# Shaping a helical minibinder against Avd

Avd is an accessory protein of diversity-generating retroelements, represented here by a sequence from Pseudomonadota. The site lay on its helices, where hydrophobic residues such as Leu44, Leu45 and Ile48 adjoined the polar Glu52, Asp64, Gln67 and Gln71. All structures and outcomes below were computed, and none was measured in the laboratory.

Target sequence: MSEAPKSESDKPGGGAGAAPPQHSARQGAARAGGPALEAMYQLLLWLIPTLEKLPRSQKFLLGDRLQVEAQGVLDSLICATYTRERGAHLRAANLGLEKMRFGIRLAKDLRHLDFKAYEHAARRIDDVGRLVGGWLRSDRAGPGRAVSSAEAADVTQA

Starting binder: MEELIEFRKSAKKLVKAFEKAGLDREAINAGKILAKRLSKFREDNGFNEDRVKRFLDILEALFAFKSPEIRKEIKELKKLLKKLSR

The predicted pose of the binder on its target:
Amino acid sequence: MSEAPKSESDKPGGGAGAAPPQHSARQGAARAGGPALEAMYQLLLWLIPTLEKLPRSQKFLLGDRLQVEAQGVLDSLICATYTRERGAHLRAANLGLEKMRFGIRLAKDLRHLDFKAYEHAARRIDDVGRLVGGWLRSDRAGPGRAVSSAEAADVTQA
Amino acid sequence: MEELIEFRKSAKKLVKAFEKAGLDREAINAGKILAKRLSKFREDNGFNEDRVKRFLDILEALFAFKSPEIRKEIKELKKLLKKLSR
């Protein structure tokens, strides 16, 4: 896969052309977490305008809390992508997702979030949680599994 | 103050940058909502420096790598926030 429009500085990473093997290796470092990170990013894009609809008093209390927790989940998933010791970051993401579940439930119970929006948010949070859980299982298979996940990605393209 | 006026002008430029960025509609909408809230800095007693910093951090995390213009305005807003915070 070529990542450069031409071979201006043909490096395997960012500069060396996207010859499939080199580009796969760099992208492989993020692959196990890519679906979780993308799902969380899309959830944030939906959540920001949804929280803007809260009554003004709840924007400062419940809205800001939910936004902070959602950003924290995204930050944890980004950290998990770029560190070898990602287990703690994935567990922090799971905790943040749980806090989001309670926050959207509270918003619904207080009648500040209608049932359709609540169900949608709950589904999206659960989807992220499943992806994080799968990532965490892949990581827990052992330190060699984290490396083996990158190696397995390489083997699958071989 | 002059820095606050510049802050609000830069926040408006950030809104414009989102409108021109070639991002999908959902990303533009979310970015504009966050950027428009920045212009409320010190007009709303509940919208203090900590919340402004959090909004800028979210904007940076989600959007800075997607547009040089968005990144430029976020950087300018961060500089102005430091001046306003002393």

The 86-residue binder met the site mainly through its second and third helices. Each variant was built from the best design so far, called the reference, and compared with it. Edits always refer to binder residues.

## The second helix and the loop

The first variant, Ala30Pro with Asp44Ala and Phe63His, underperformed the starting design in silico. It could not be placed reliably on the target. In the reference, Ala30 had rested against target Leu45 and Ile48, Phe63 had also touched Leu45, and Asp44 in the loop had formed a salt bridge with target Arg56. Proline may have distorted the second helix, although the lost charge or the more polar ring could also have mattered.

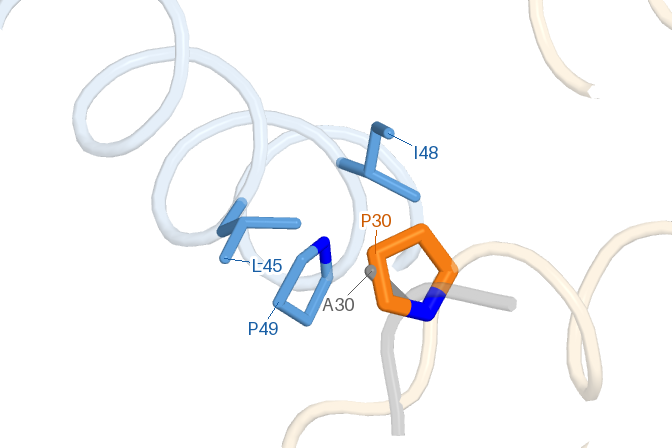
Ala30Pro overlaid on the earlier pose near target Leu45, Ile48 and Pro49, with the old side chain gray, the new one orange and target residues blue. Dashes in these pictures mark polar contacts in a single prediction; the text counts only contacts that most of the models share.

Leu14Phe with Asp44Glu also underperformed, leaving the binding mode uncertain. Leu14, in the first helix, had made no lasting target contact, and glutamate preserved the charge that had paired with target Arg56. The contacts offered no clear explanation.

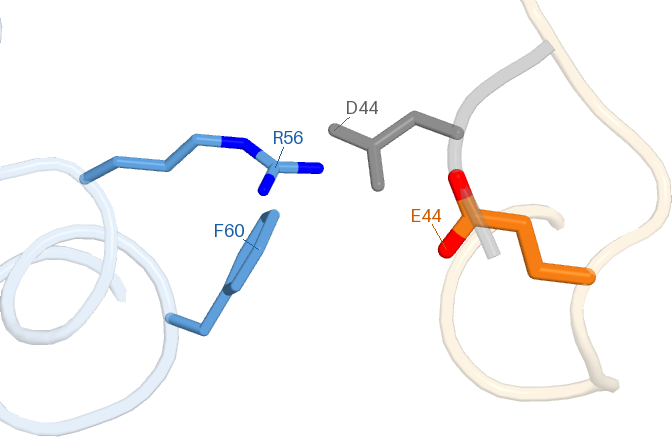
Asp44Glu overlaid on the earlier pose near target Arg56 and Phe60.

## The third helix and the glutamines

Phe55Lys with Ile58Leu outperformed the reference by a wide margin in silico. Phe55 had only grazed target Gln67, whereas lysine donated a hydrogen bond to it. Ile58 had lain against target Gln71, and leucine reached Leu44 and Gln67 as well. A polar partner for the amide and a better-fitting aliphatic side chain probably suited this mixed surface, though their contributions could not be separated. Both edits entered the new reference.

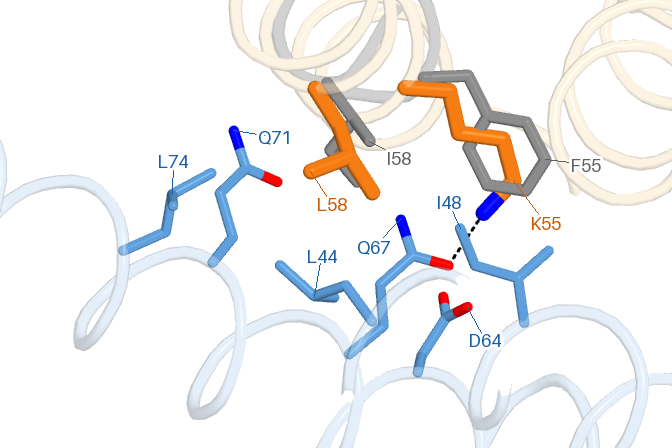
Ile58Leu and Phe55Lys among target Leu44, Gln67, Gln71 and neighboring residues.

With Ala30Val and Asp57Phe, the next variant underperformed severely. Valine added target Pro49 to alanine's contacts, and Phe57 lay against target Gln71 and Asp75, where aspartate had only brushed Gln71. Elsewhere, however, binder Ile33 lost target Ile48, and binder Phe63 lost target Leu45. The added bulk may have pushed the binder off this hydrophobic patch.

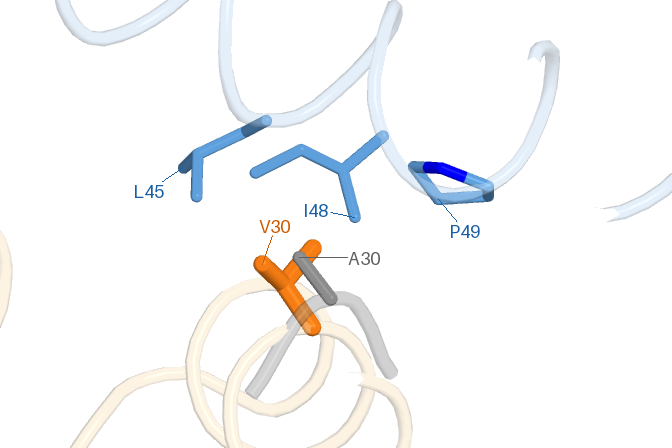
Ala30Val beside target Leu45, Ile48 and Pro49.

## The edges of the hydrophobic patch

A variant combining Asn29Met, Asp57Ser and Lys66Glu underperformed in silico. Met29 made fuller contact with target Pro49, and Ser57 gained a hydrogen bond to target Gln71. Glu66, however, gave up the contact that lysine had made with target Tyr41. Lysine's long chain can lie along an aromatic ring, and losing it may have outweighed the gains.

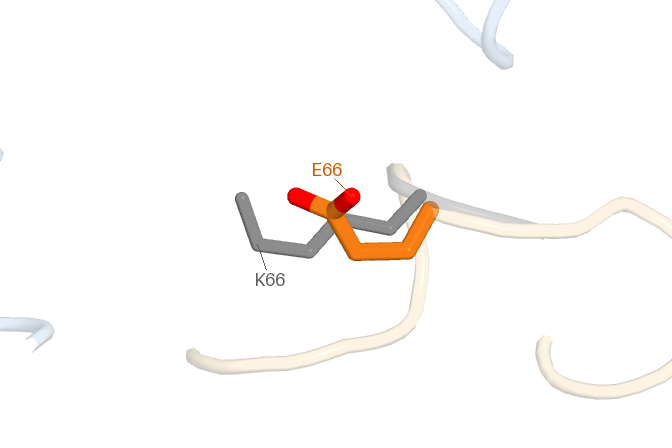
Lys66Glu with the old binder overlaid on the new pose, where no target residue is near enough to be drawn.

Ile33Phe, Arg51Phe and Lys55Ser together underperformed heavily, and no dependable complex emerged. Ile33 had fitted against target Ile48, Pro49 and Glu52. Arg51 had lain on target Phe60 while pairing with Asp64, and Lys55 had bonded to target Gln67. Phenylalanine could not supply the salt bridge, serine was probably too short to replace lysine, and a ring at 33 may have fitted poorly.

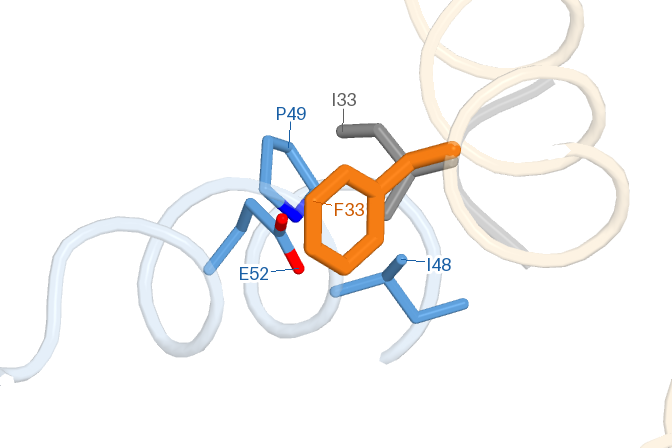
Ile33Phe overlaid on the earlier pose beside target Ile48, Pro49 and Glu52.

The variant carrying Asn29Ile, Ala30Leu and Phe47Trp likewise underperformed by a large margin, with no trustworthy pose. Asn29 and the loop residue Phe47 had only skimmed target Pro49 and Phe60, respectively, whereas Ala30 had sat directly on target Leu45 and Ile48. As with valine, the result suggested little spare room at position 30, without isolating that edit.

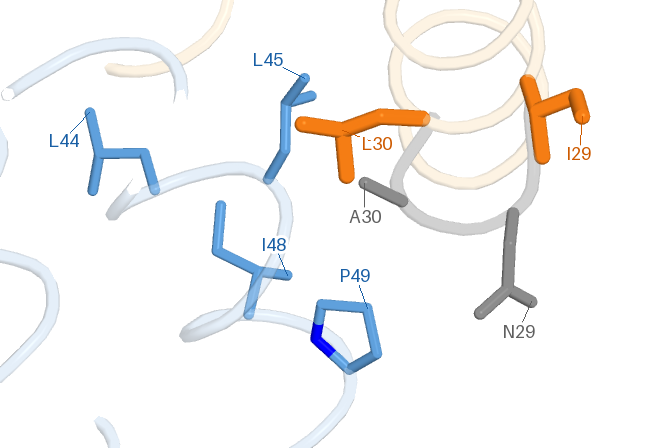
Ala30Leu and Asn29Ile near target Leu44, Leu45, Ile48 and Pro49.

Lys9Asp with Lys36Arg roughly matched the reference in silico and was not retained. These positions, in the first and second helices, had no persistent target contact before or after, which probably explained why even a charge reversal was tolerated.

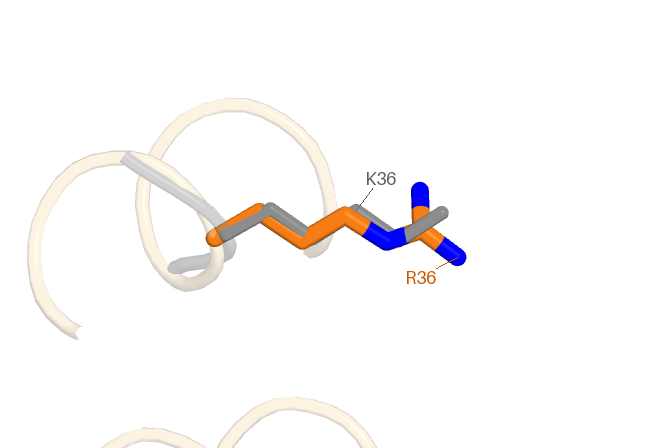
Lys36Arg, with no target residue close enough to be drawn.

## The charged contacts and their surroundings

Glu26Met, Arg51Lys and Arg54Tyr produced a variant that greatly underperformed. Met26 kept the contact with target Leu45 and added Trp46, while Lys51 preserved the contacts with target Phe60 and Asp64. Tyr54 still touched target Val68 but lacked arginine's salt bridge to Asp64 and its backbone hydrogen bond with Gln71. Binder Asp44 also lost its pairing with target Arg56. These missing polar interactions were a plausible cause.

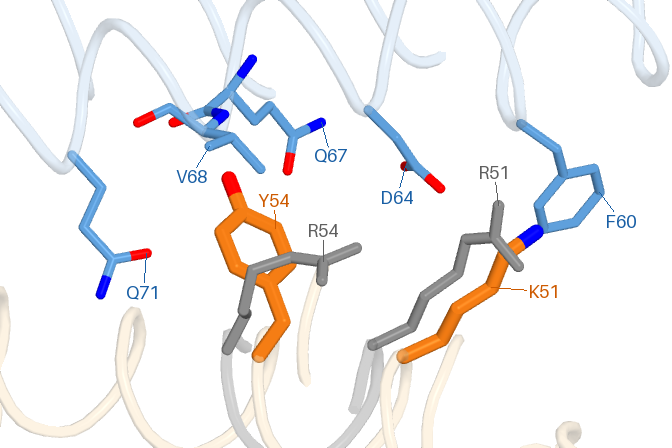
Arg54Tyr and Arg51Lys near target Phe60, Asp64, Val68 and Gln71.

The pair Arg37Lys and Phe63Lys underperformed sharply in silico, and its position on the target was unresolved. Lysine preserved the charge with which Arg37 had engaged target Glu52, though with less reach. At position 63 it replaced a ring resting on target Leu45 with a charged group, probably a poor partner for leucine.

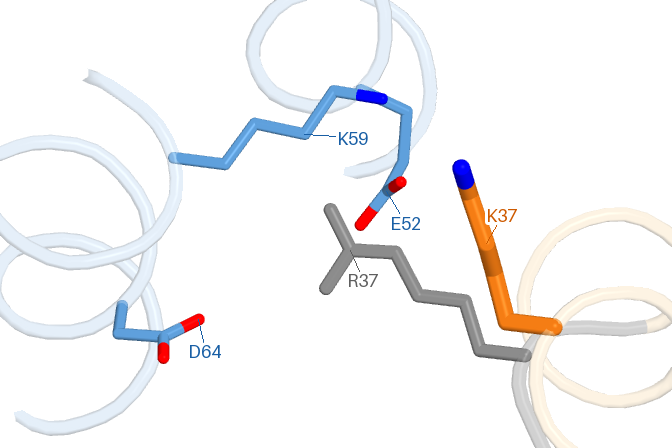
Arg37Lys near target Glu52, Lys59 and Asp64.

When Ile33Phe was combined with Arg54Leu, the variant again underperformed badly and lacked a reliable pose. Leucine might have suited target Val68, but it could not replace arginine's salt bridge to Asp64. Phenylalanine may meanwhile have disturbed isoleucine's fit against target Ile48 and Pro49.

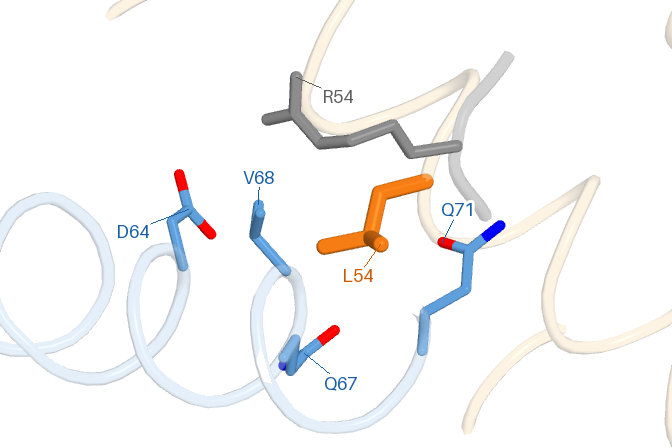
Arg54Leu near target Asp64, Gln67, Val68 and Gln71.

Asp44Glu with Arg54Phe fell far short of the reference in silico. Glu44 made only glancing contact with target Arg56, where aspartate had formed a salt bridge. Phe54 lay against target Gln67 and Val68 but lost the polar links to Asp64 and Gln71. Together with the tyrosine and leucine variants, this suggested that hydrophobic contact could not replace the charge at 54.

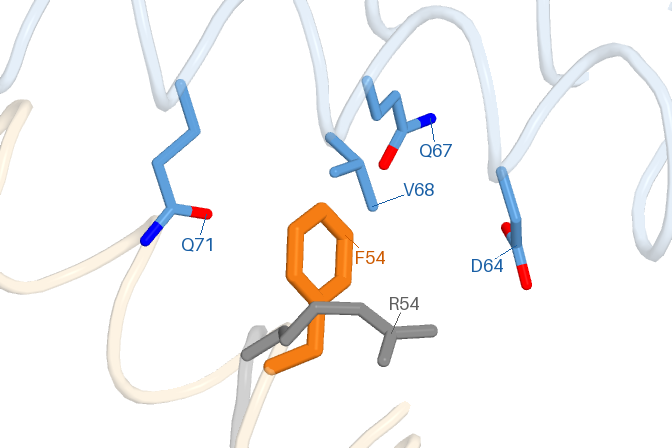
Arg54Phe beside target Asp64, Gln67, Val68 and Gln71.

A variant with Ile33Lys, Phe47Tyr and Arg51Ala underperformed considerably. Lys33 still met target Pro49 and Glu52 but no longer Ile48. Tyr47 lost the faint contact with target Phe60, and Ala51 reached neither Phe60 nor Asp64. Both the hydrophobic and the charged parts of the interface had thinned, and either loss could have been responsible.

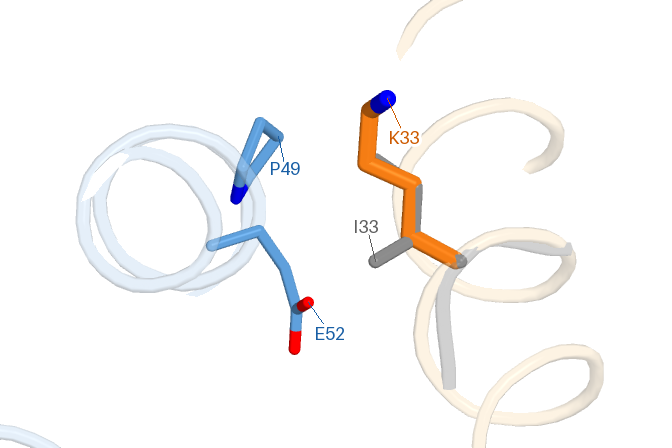
Ile33Lys beside target Pro49 and Glu52, with the old binder overlaid on the new pose.

## Packing along the third helix

Phe47Tyr, Phe63Ile and Lys66Glu underperformed markedly in silico, yielding no credible placement. Besides altering the loop near target Phe60, they shortened the side chains that had reached target Leu45 and Tyr41. Isoleucine was still hydrophobic, so size and shape may also have mattered at position 63.

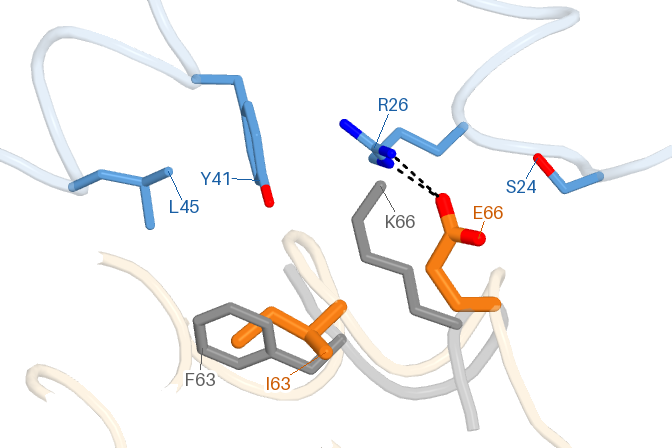
Lys66Glu and Phe63Ile near target Tyr41 and Leu45, with Ser24 and Arg26 also drawn.

The combination of Asp57Glu, Leu58Gln and Ala61Phe underperformed by a wide margin, and its pose was uncertain. Asp57 and Ala61 had scarcely reached target Gln71 and Leu74, respectively, while Leu58 had nestled among target Leu44, Gln67 and Gln71. Glutamine may have weakened that packing, or the ring at 61 may have crowded it.

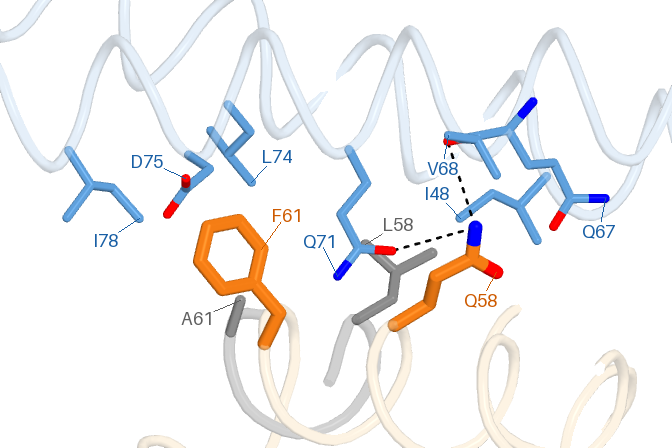
Leu58Gln and Ala61Phe near target Gln67, Gln71, Leu74 and neighboring residues.

## The rim of the interface

Glu26Pro, Phe47Met and Asp50Gln together outperformed the reference in silico. The contacts changed little and did not explain the gain: Pro26 touched target Leu45 as glutamate had, Met47 still only brushed target Phe60, and position 50 remained free of the target. Proline is often well accommodated at the start of a helix, and removing acidic groups may have helped, but both ideas remained conjecture. All three edits were carried forward.

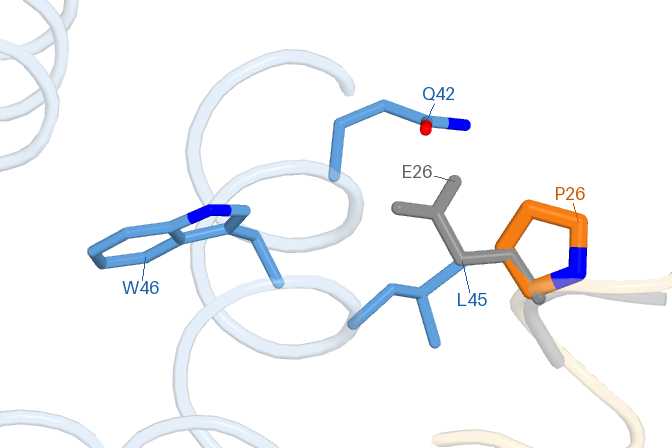
Glu26Pro near target Gln42, Leu45 and Trp46.

Against this new reference, Lys40Arg, Arg42Ala and Lys66Leu underperformed substantially and gave no convincing complex. Of the replaced residues, only Lys66 had consistently touched the target, at Tyr41. Leucine, like glutamate, may have lacked the necessary reach or charge, though the other edits could have affected the binder's own shape.

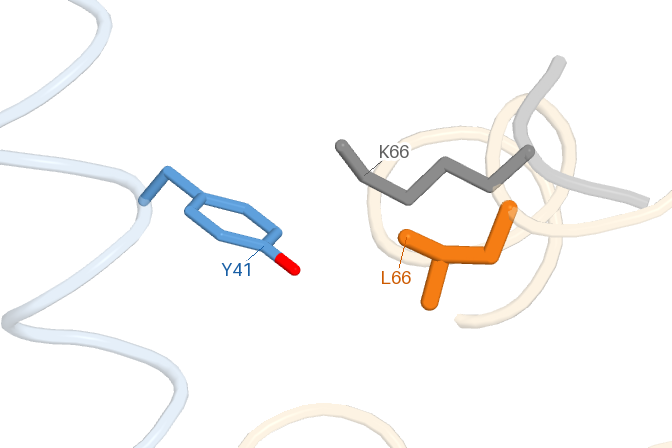
Lys66Leu overlaid on the earlier pose beside target Tyr41.

Lys13Glu, Arg25Lys and Asn29Lys performed about level with the reference in silico and were not kept. Positions 13 and 25 stayed clear of the target. Lys29 rested on target Pro49, which asparagine had only grazed, but this peripheral contact brought no evident benefit.

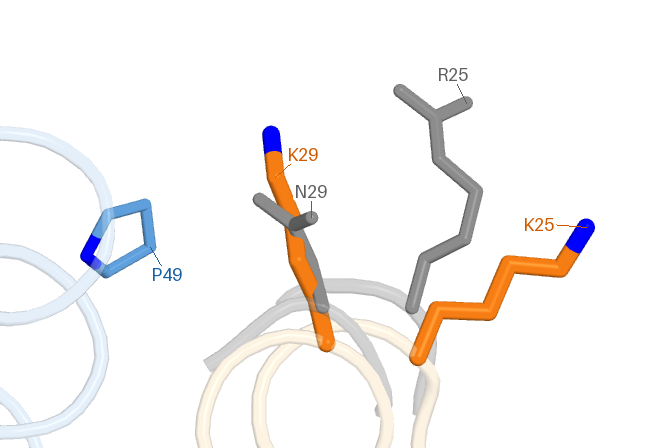
Asn29Lys and Arg25Lys, with target Pro49 drawn.

## What the Avd surface favored

The best design carried Glu26Pro, Phe47Met, Asp50Gln, Phe55Lys and Ile58Leu. It far outperformed the starting binder in silico, and its interface was predicted with confidence.

Final binder: MEELIEFRKSAKKLVKAFEKAGLDRPAINAGKILAKRLSKFREDNGMNEQRVKRKLDLLEALFAFKSPEIRKEIKELKKLLKKLSR

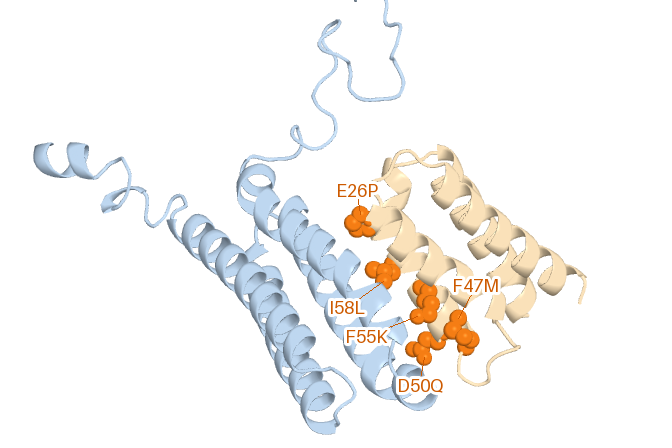
The final complex, with the target pale blue, the binder pale orange and side chains that differ from the start shown as orange spheres.

The predictions favored close, nonpolar packing around target Leu45 and Ile48, with a small alanine at binder position 30, isoleucine at 33 and phenylalanine at 63, supported by Pro26, Ala27 and Leu34. Binder Leu62 covered target Tyr41, Leu44 and Leu74, and the long Lys66 lay against Tyr41. On the polar side, they favored arginines at 51 and 54 to pair with target Asp64, lysine at 55 to bond with Gln67, and leucine at 58 against Gln67 and Gln71.

They disfavored variants with proline or added bulk at 30, an aromatic or charged residue at 33, uncharged replacements at 51 or 54, a polar residue at 58, or smaller side chains at 63 and 66. Because edits always came in groups, these preferences were inferred from patterns across variants. Overall, the modelled surface favored preserving the snug hydrophobic fit and its neighboring salt bridges over adding contacts at their expense.